The binder covered a largely helical surface of a carrier domain-containing protein from Paenibacillus, where a patch of leucine, isoleucine and valine side chains was bordered by tyrosines and charged residues. None of the binders described here was made or assayed, and all structures and effects on binding were computed.

Target sequence: MLYLNEQVIEETVKNYVKEFDRTTNLLGVTSVRNIIYILTDLENELGFQINDSFVREIKDLTVEKLIEVIPKHLK

Starting antibody Fv: VH: QVQLVQSGAEVKKPGSSVKVSCKASGYTFSSDFIHWVRQAPGQGLEWMGIIYVGSGETYYNQRFKGRVTITADESTSTAYMELSSLRSEDTAVYYCARQELLSLYVEYWGQGTLVTVSS VL: DIVMTQTPLSLSVTPGQPASISCRSSQSLSFPKGINHLHWYLQKPGQSPQLLIYKASNRFSGVPDRFSGSGSGTDFTLKISRVEAEDVGVYYCMQNFDNPQTFGQGTKLEIK

Computed backbone of the complex, before any changes:
């Protein structure tokens, strides 16, 4: 489950960003539009809830941070 | 109610720098975007760049390459835009504007800060 | 950079008459999800810009229903069904499809 979630997160980002690693600041390599699409695609694929609590925990827009935080917000 | 209040007007000499502040209230200043946009007298709007407040990560319009620095201070709920090596062409009103993390549009704007660059 | 071209650059309208403003982008603003990343702002004299229409056709909260937006891809239109004195200002289209975000040149609306 944890390993599968990490793979889904990486593959979702790959739909929008060609070159990155888990620590890459996504704002530096893609548009705000794509960042919003990444988040909403992940919400749909992983069944987590984007709410104020989630938003406050995403201090960095990185794959590493998404992997850390999303499991805490699964429905 | 969301408010963005900017610092007051400034008069600067060519070659100097200016730092404009944008203080946010009415929401949690931590996980959203602040844009900076300028408007020269009688001209249109020009996008300068963006910061994600949570991380401090930025993207700058390459037209300002090397002259613009955008920062944020969560403890004071304040964003800053610094423009260096000022030229007379940099005379403009500078706006900050807020975009929520999941919003596809910019909704709230500061009142603007006039920066005049004259020799 | 995506170039946004507005026409006309100036309008003089008799109160109660319609107005129409065109915005054309140098590339499509429709992503595969069918969303148009085109927004309209009004800057009234002496004020900051204010959002009127987002995602091409959605009126922002508090915006009178005489304002409407339409279009997709590269061609977008803002319409005012009956111009009022309070509608005076400069109208901008803006794209956030890609960085850098860019504005049209603006369309100044005046009352005849």
């Amino acid at each position: 489950m944890l390993y599968l979630n990490e793979q889904v997160i990486e593959e979702t980002v790959k739909n929008y960003v060609k070159e990155f690693d888990r620590t890459t600041n996504l704002l530096g390599v893609t548009s705000v539009r794509n960042i919003i699409y990444i988040l909403t695609d992940l919400e749909n694929e992983l069944g987590f809830q984007i709410n104020d609590s989630f938003v406050r925990e995403i201090k960095d827009l990185t794959v590493e941070k998404l992997i850390e935080v999303i499991p805490k917000h699964l429905k | 109610q969301v408010q963005l209040v900017q610092s007051g007007a400034e008069v600067k000499k060519p070659g100097s720098s200016v730092k404009v502040s944008c203080k946010a209230s009415g929401y949690t200043f931590s996980s959203d975007f602040i844009h900076w946009v300028r408007q020269a007298p009688g001209q249109g709007l020009e996008w300068m760049g963006i910061i994600y407040v949570g991380s401090g990560e930025t993207y700058y319009n390459q037209r300002f390459k090397g002259r613009v620095t955008i920062t944020a201070d969560e403890s004071t709920s304040t964003a800053y835009m610094e423009l260096s090596s000022l030229r007379s062409e940099d005379t403009a009103v500078y706006y900050c504007a807020r975009q929520e993390l999941l919003s596809l549009y910019v909704e709230y704007w500061g009142q603007g800060t006039l920066v005049t660059v004259s020799s | 950079d995506i170039v946004m071209t507005q026409t006309p650059l100036s309008l003089s309208v008799t109160p109660g008459q319609p107005a129409s403003i065109s915005c054309r982008s140098s590339q499509s603003l429709s992503f595969p999800k069918g969303i148009n990343h085109l927004h309209w702002y009004l800057q009234k004299p002496g004020q900051s810009p204010q959002l009127l229409i987002y995602k091409a056709s959605n009126r922002f909260s508090g915006v009178p229903d005489r304002f409407s937006g339409s279009g997709s891809g590269t061609d977008f239109t803002l319409k005012i069904s009956r111009v009022e004195a309070e509608d005076v200002g400069v109208y901008y289209c803006m794209q956030n499809f890609d960085n850098p975000q860019t504005f049209g040149q603006g369309t100044k609306l005046e009352i005849k």

Residues are numbered sequentially along each chain. H: and L: mark the binder's heavy and light chains, and target residues have no prefix. In the starting model, the heavy chain covered the hydrophobic patch (L27, V32, I36, L39, I50, V55 and L61), while the light chain gathered around R33 and Y37. Each candidate was made from, and compared with, the current lead, initially this Fv.

## Candidate 1

H:T28D/H:G54Q changed a CDR-H1 threonine that grazed R56 and a CDR-H2 glycine that grazed K59. The pair was predicted to improve binding and became the current lead. H:D28 formed a salt bridge with R56, while H:Q54 lay against K59 and hydrogen-bonded to the backbone of V55 and I58. Together these probably outweighed the loss of the H:S31 hydrogen bond to V55 and the H:E74 salt bridge to K59.

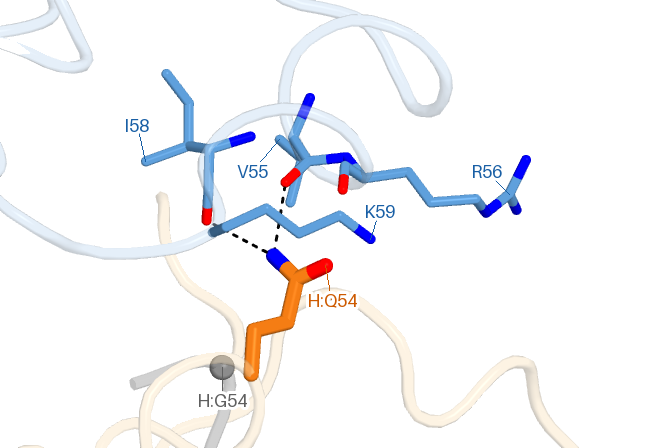
H:G54Q beside V55, R56, I58 and K59, with the old side chain gray, the new one orange and target residues blue. Throughout, dashed lines are the polar contacts of just the one model drawn; only those that persist from model to model count as bonds in the text.

## Candidate 2

H:E57S/L:H37F altered both chains. H:E57 had touched N25, L27 and L61 and hydrogen-bonded to the L61 backbone, close to the like-charged D60. L:H37, in CDR-L1, had rested against R33 and Y37 and hydrogen-bonded to the latter. The result was a large predicted loss. No reliable binding pose emerged, so contacts could not show which mutation was responsible.

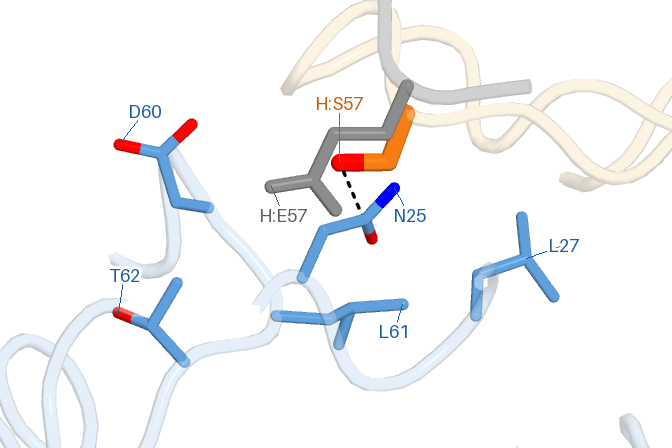
H:E57S near N25, L27, D60 and L61.

## Candidate 3

H:S31T added a methyl group to a CDR-H1 serine that only brushed V55. It came out ahead in the prediction and was carried forward. The threonine packed against V55 and R56, suggesting that its branched side chain filled space that serine had left empty.

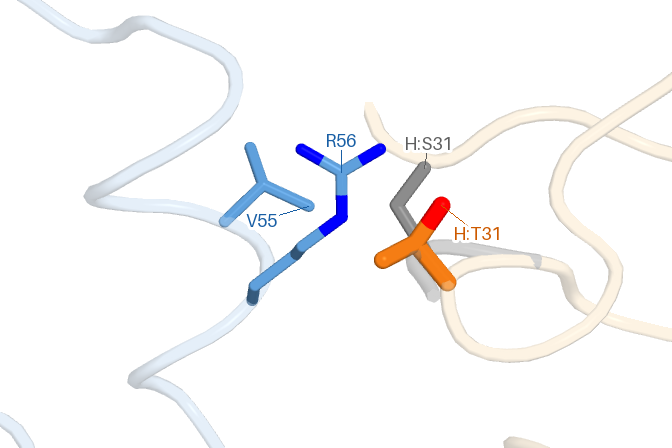
H:S31T beside V55 and R56.

## Candidate 4

H:Q54G/H:E57S shortened two CDR-H2 residues that hydrogen-bonded to the target backbone, the glutamine at V55 and I58 and the glutamate at L61. This was predicted to impair binding, and the current lead stood. H:S57 bonded to N25 and touched L27, but H:G54 scarcely reached K59. The serine's contacts apparently did not make up for the missing backbone bonds.

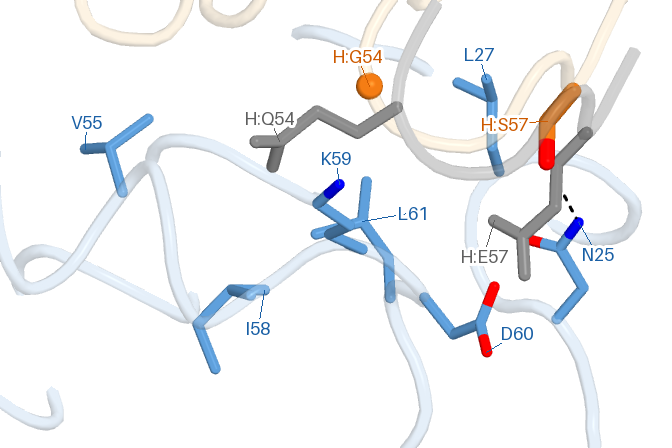
H:Q54G/H:E57S with N25, L27, V55, I58, K59 and L61.

## Candidate 5

L:H37F alone replaced the histidine that lay against R33 and hydrogen-bonded to Y37. The candidate came out far behind in the prediction and could not be placed reliably on the target. Phenylalanine keeps a flat ring but lacks histidine's nitrogens, so the lost hydrogen bond or the larger ring was a plausible cause.

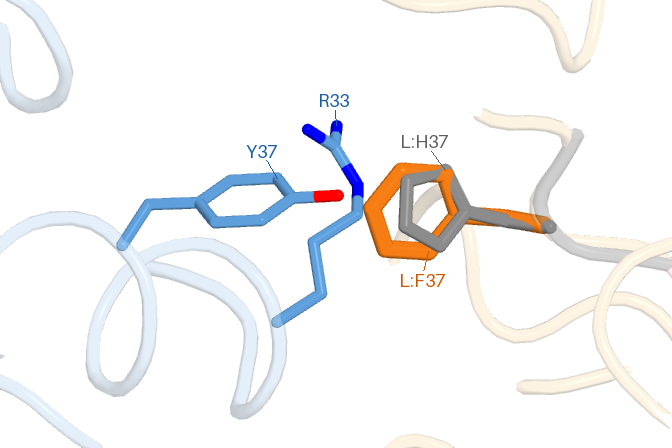
L:H37F, overlaid on the earlier design's pose, beside R33 and Y37.

## Candidate 6

H:T31N/L:N96D exchanged the threonine lying on V55 and R56 and a CDR-L3 asparagine in faint contact with R33. A predicted loss followed, and neither mutation was kept. L:D96 gained a salt bridge to R33 and a backbone hydrogen bond to the target's S31, but H:N31 retained only V55. Hydrogen bonds from L:H37 to Y37 and from H:S55 to K59 also disappeared, so the new charge pair may have come at the expense of established contacts.

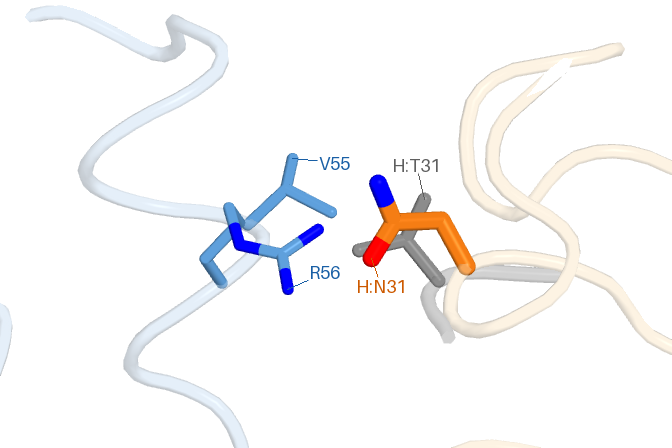
H:T31N next to V55 and R56.

## Candidate 7

Within CDR-L1, L:P32E/L:I35V replaced a proline that skimmed R33 and an isoleucine that leaned on Y37. Predicted binding was essentially unchanged, and the current lead remained. L:E32 only grazed Y16, and L:V35 hardly reached Y37, which suggested that the isoleucine's packing contributed little.

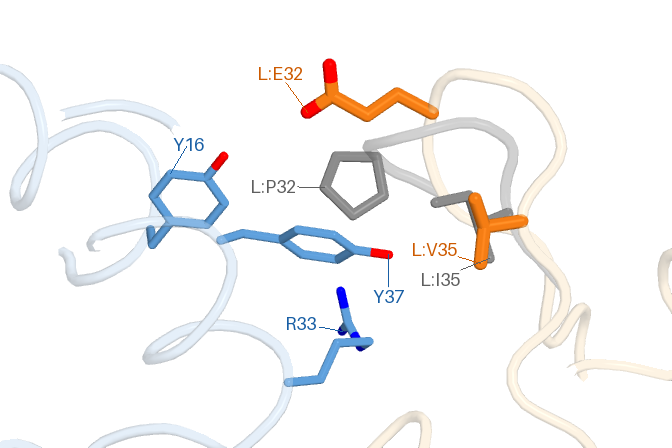
L:P32E/L:I35V near Y16, R33 and Y37.

## Candidate 8

H:L101F/L:P32K enlarged a CDR-H3 leucine seated on L39 and V55 and put lysine in place of the proline near R33. A large predicted gain made this the current lead. H:F101 kept the leucine's partners, perhaps filling the hydrophobic surface more completely. L:K32 hydrogen-bonded to Y16, took over packing against Y37 from L:I35, and replaced L:K33 in the salt bridge to D41. Either mutation could have contributed.

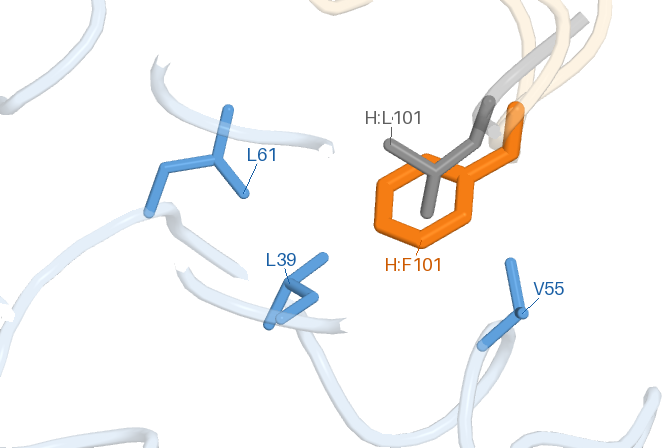
H:L101F among L39, V55 and L61.

## Candidate 9

H:Q54G/L:H37F removed the glutamine bonded to the V55 and I58 backbone, along with the histidine bonded to Y37. It was predicted to impair binding severely. The model gave no dependable pose to interpret, as had happened with L:H37F alone.

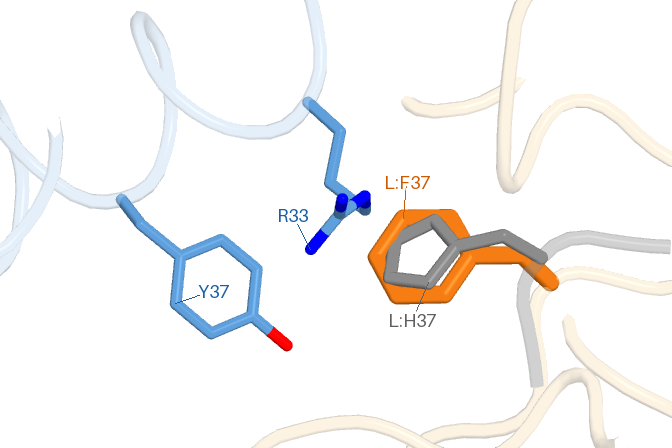
L:H37F with R33 and Y37.

## Candidate 10

H:E57A/H:L104Y changed the glutamate, which by then rested only on N25, and a CDR-H3 leucine touching R33 and I36. The candidate came out ahead in the prediction and became the current lead. H:A57 contacted N25 and L27, H:Y104 spanned I36 and Y37, and L:K33 regained D41, although H:Y52 and H:Q54 lost their hydrogen bonds to I58. Removing a negative charge near D60 and laying a broader ring on the helix may each have helped.

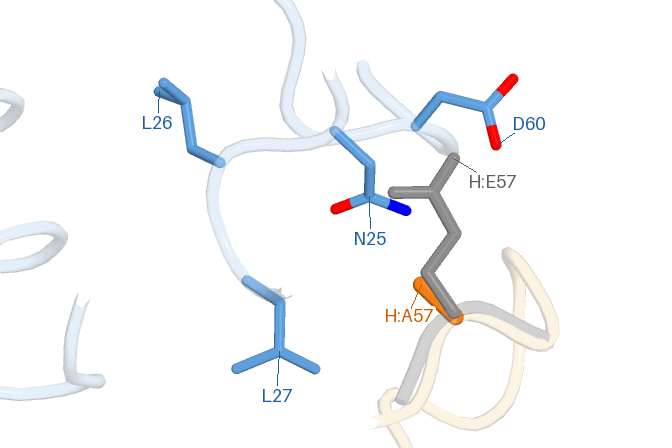
H:E57A beside N25, L26, L27 and D60.

## Candidate 11

H:Q54G/L:H37F was applied to the new lead, in which the glutamine bonded to the V55 backbone and touched K59, and the histidine still bonded to Y37. The predicted loss was large. This time a pose was available: L:F37 lay against R33 and Y37 without a hydrogen bond, and H:G54 only brushed K59. Ring packing alone therefore seemed unable to substitute for the histidine.

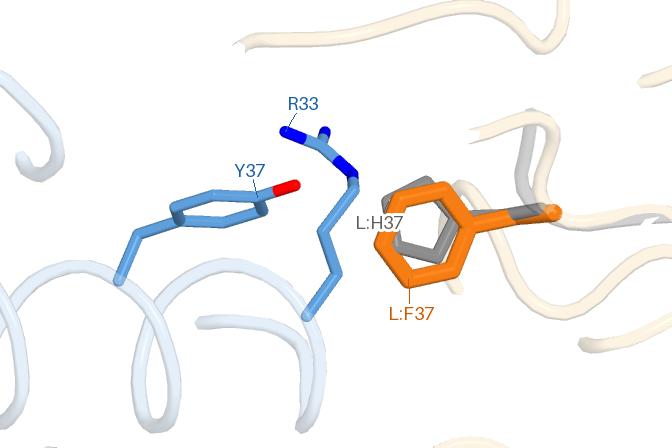
L:H37F alongside R33 and Y37.

## Candidate 12

H:S55F/L:H37Y placed large aromatic side chains where a CDR-H2 serine met D60 and where the histidine met R33 and Y37. It fell far behind in the prediction, with no trustworthy pose. Tyrosine can form hydrogen bonds but may have been too long for the histidine's site, and phenylalanine may have been a poor neighbor for the charged D60.

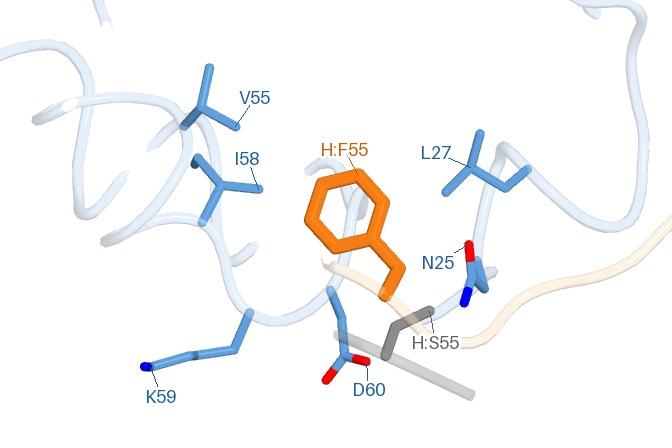
H:S55F near N25, L27, K59 and D60.

## Candidate 13

H:F101V/L:F31M replaced two phenylalanines, the first covering L39, V55 and L61 and the second, in CDR-L1, touching Y16. Binding was predicted to be greatly impaired. L:M31 still reached Y16 and added Y37, whereas H:V101 held only V55. Reduced coverage of the hydrophobic patch was the likelier explanation, though the mutations were not separated.

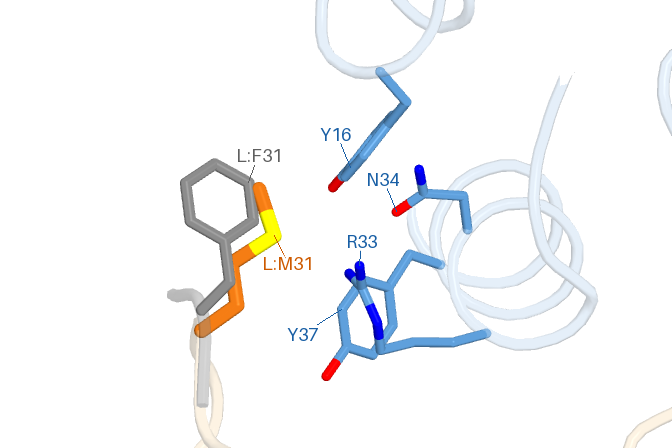
L:F31M with Y16, R33, N34 and Y37.

## Candidate 14

L:K32P restored the original proline in place of a lysine that now only skirted N15 and Y16. The prediction was about level, and the current lead kept its lysine. The proline made marginal contact with R33 and Y37. The lysine thus appeared dispensable here, pointing indirectly to H:L101F as the more lasting contribution from candidate 8.

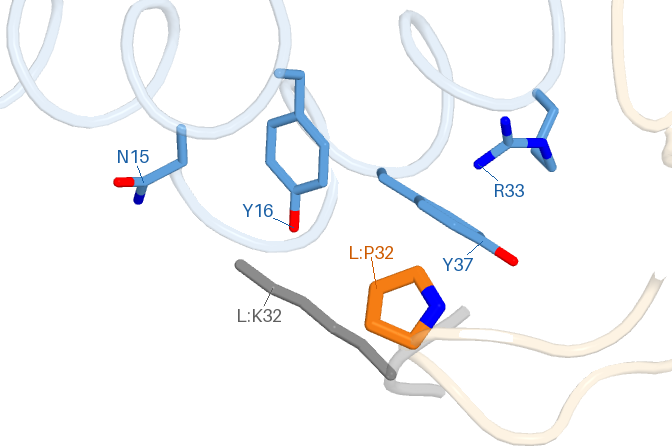
L:K32P near N15, Y16, R33 and Y37.

## Candidate 15

H:Y104P/L:I35T changed the tyrosine lying across I36 and Y37 and an isoleucine at the fringe of Y37. The pair gave a predicted loss and was dropped. H:P104 had no consistent contact with the target, L:T35 remained peripheral, and L:K33 let go of Y37 and D41. Losing the ring's packing probably mattered, and proline may also have constrained CDR-H3.

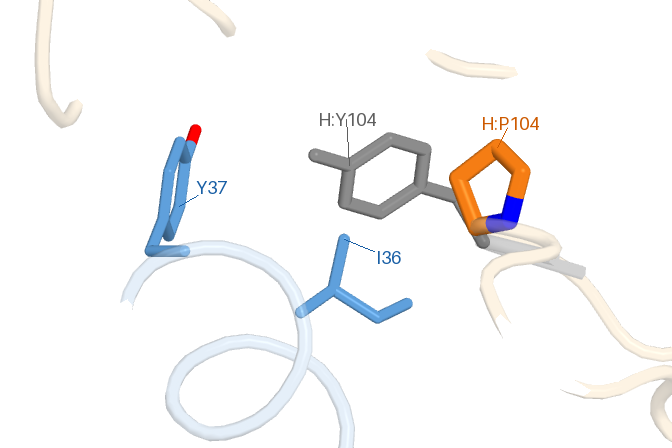
H:Y104P beside I36 and Y37.

## Candidate 16

H:Y52I/L:N99H replaced a CDR-H2 tyrosine resting on L61 and a CDR-L3 asparagine against the target's S31. The prediction put it far behind the current lead. H:I52 touched L27 instead, and L:H99 touched V32. H:F33 and H:I50 both lost L27, while H:D28 came near the like-charged D52, suggesting a wider and less favorable shift in how the heavy chain sat.

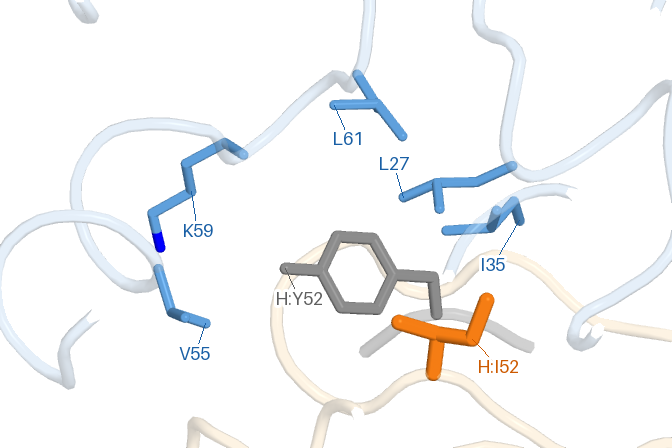
H:Y52I among L27, I35, V55, K59 and L61.

## Candidate 17

L:K33P/L:H37L altered two residues lying against Y37: the lysine paired with D41 and the hydrogen-bonding histidine. A large predicted loss left the current lead in place. L:P33 made no sustained contact, and L:L37 touched only R33. Although L:K32 picked up D41, L:D98 lost its salt bridge to R33, and the reduced contact with Y37 probably added to the cost.

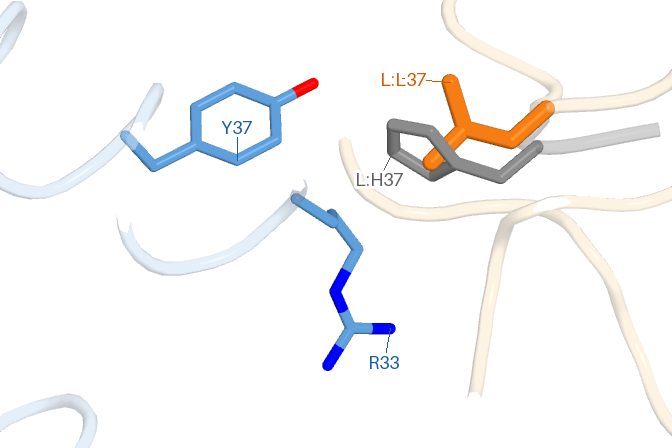
L:H37L next to R33 and Y37.

## The resulting design

Candidate 10 was the best design overall, with a large predicted gain over the starting Fv and a confidently modelled interface. It carried H:T28D/H:S31T/H:G54Q/H:E57A/H:L101F/H:L104Y/L:P32K.

Final sequence: VH: QVQLVQSGAEVKKPGSSVKVSCKASGYDFSTDFIHWVRQAPGQGLEWMGIIYVQSGATYYNQRFKGRVTITADESTSTAYMELSSLRSEDTAVYYCARQEFLSYYVEYWGQGTLVTVSS VL: DIVMTQTPLSLSVTPGQPASISCRSSQSLSFKKGINHLHWYLQKPGQSPQLLIYKASNRFSGVPDRFSGSGSGTDFTLKISRVEAEDVGVYYCMQNFDNPQTFGQGTKLEIK

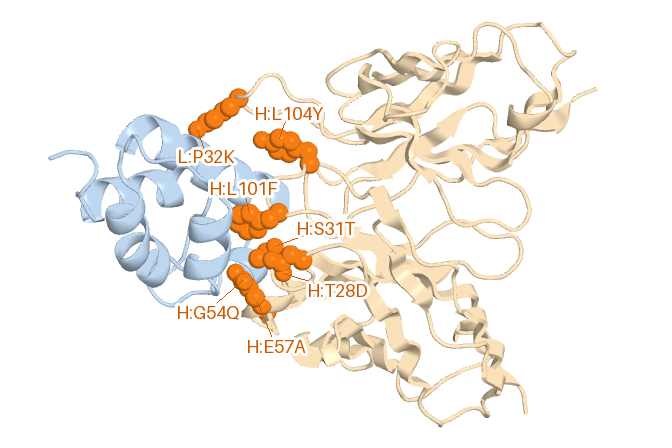
The final complex, with the target pale blue, the binder pale orange and side chains that differ from the start as orange spheres.

## What the predictions favored

At the center of the site, the predictions favored large hydrophobic side chains. H:F101 covered L39, V55 and L61, and H:Y104 lay across I36 and Y37, supported by the unchanged H:F33, H:I50, H:Y52 and H:L102. Candidates that gave up the ring at H:Y52, H:F101 or H:Y104 all fell behind, although each carried a second mutation.

The clearest preference was for L:H37, a compact polar ring able both to pack against R33 and Y37 and to hydrogen-bond to Y37. Phenylalanine alone caused a large predicted loss, and candidates containing tyrosine or leucine there fared similarly.

Around the rim, the favored design matched the target's charges, with H:D28 at R56, L:D98 at R33 and L:K33 at D41. It also placed an amide, H:Q54, within reach of exposed backbone and a small neutral residue, H:A57, in the region of D60. The small, branched H:T31 was the only predicted gain established by a single mutation. L:K32 and L:I35 appeared more tolerant of change. Overall, the predictions argued against shrinking the central aromatics, replacing the histidine, putting proline in place of a contacting side chain, or trading established hydrogen bonds for an extra salt bridge.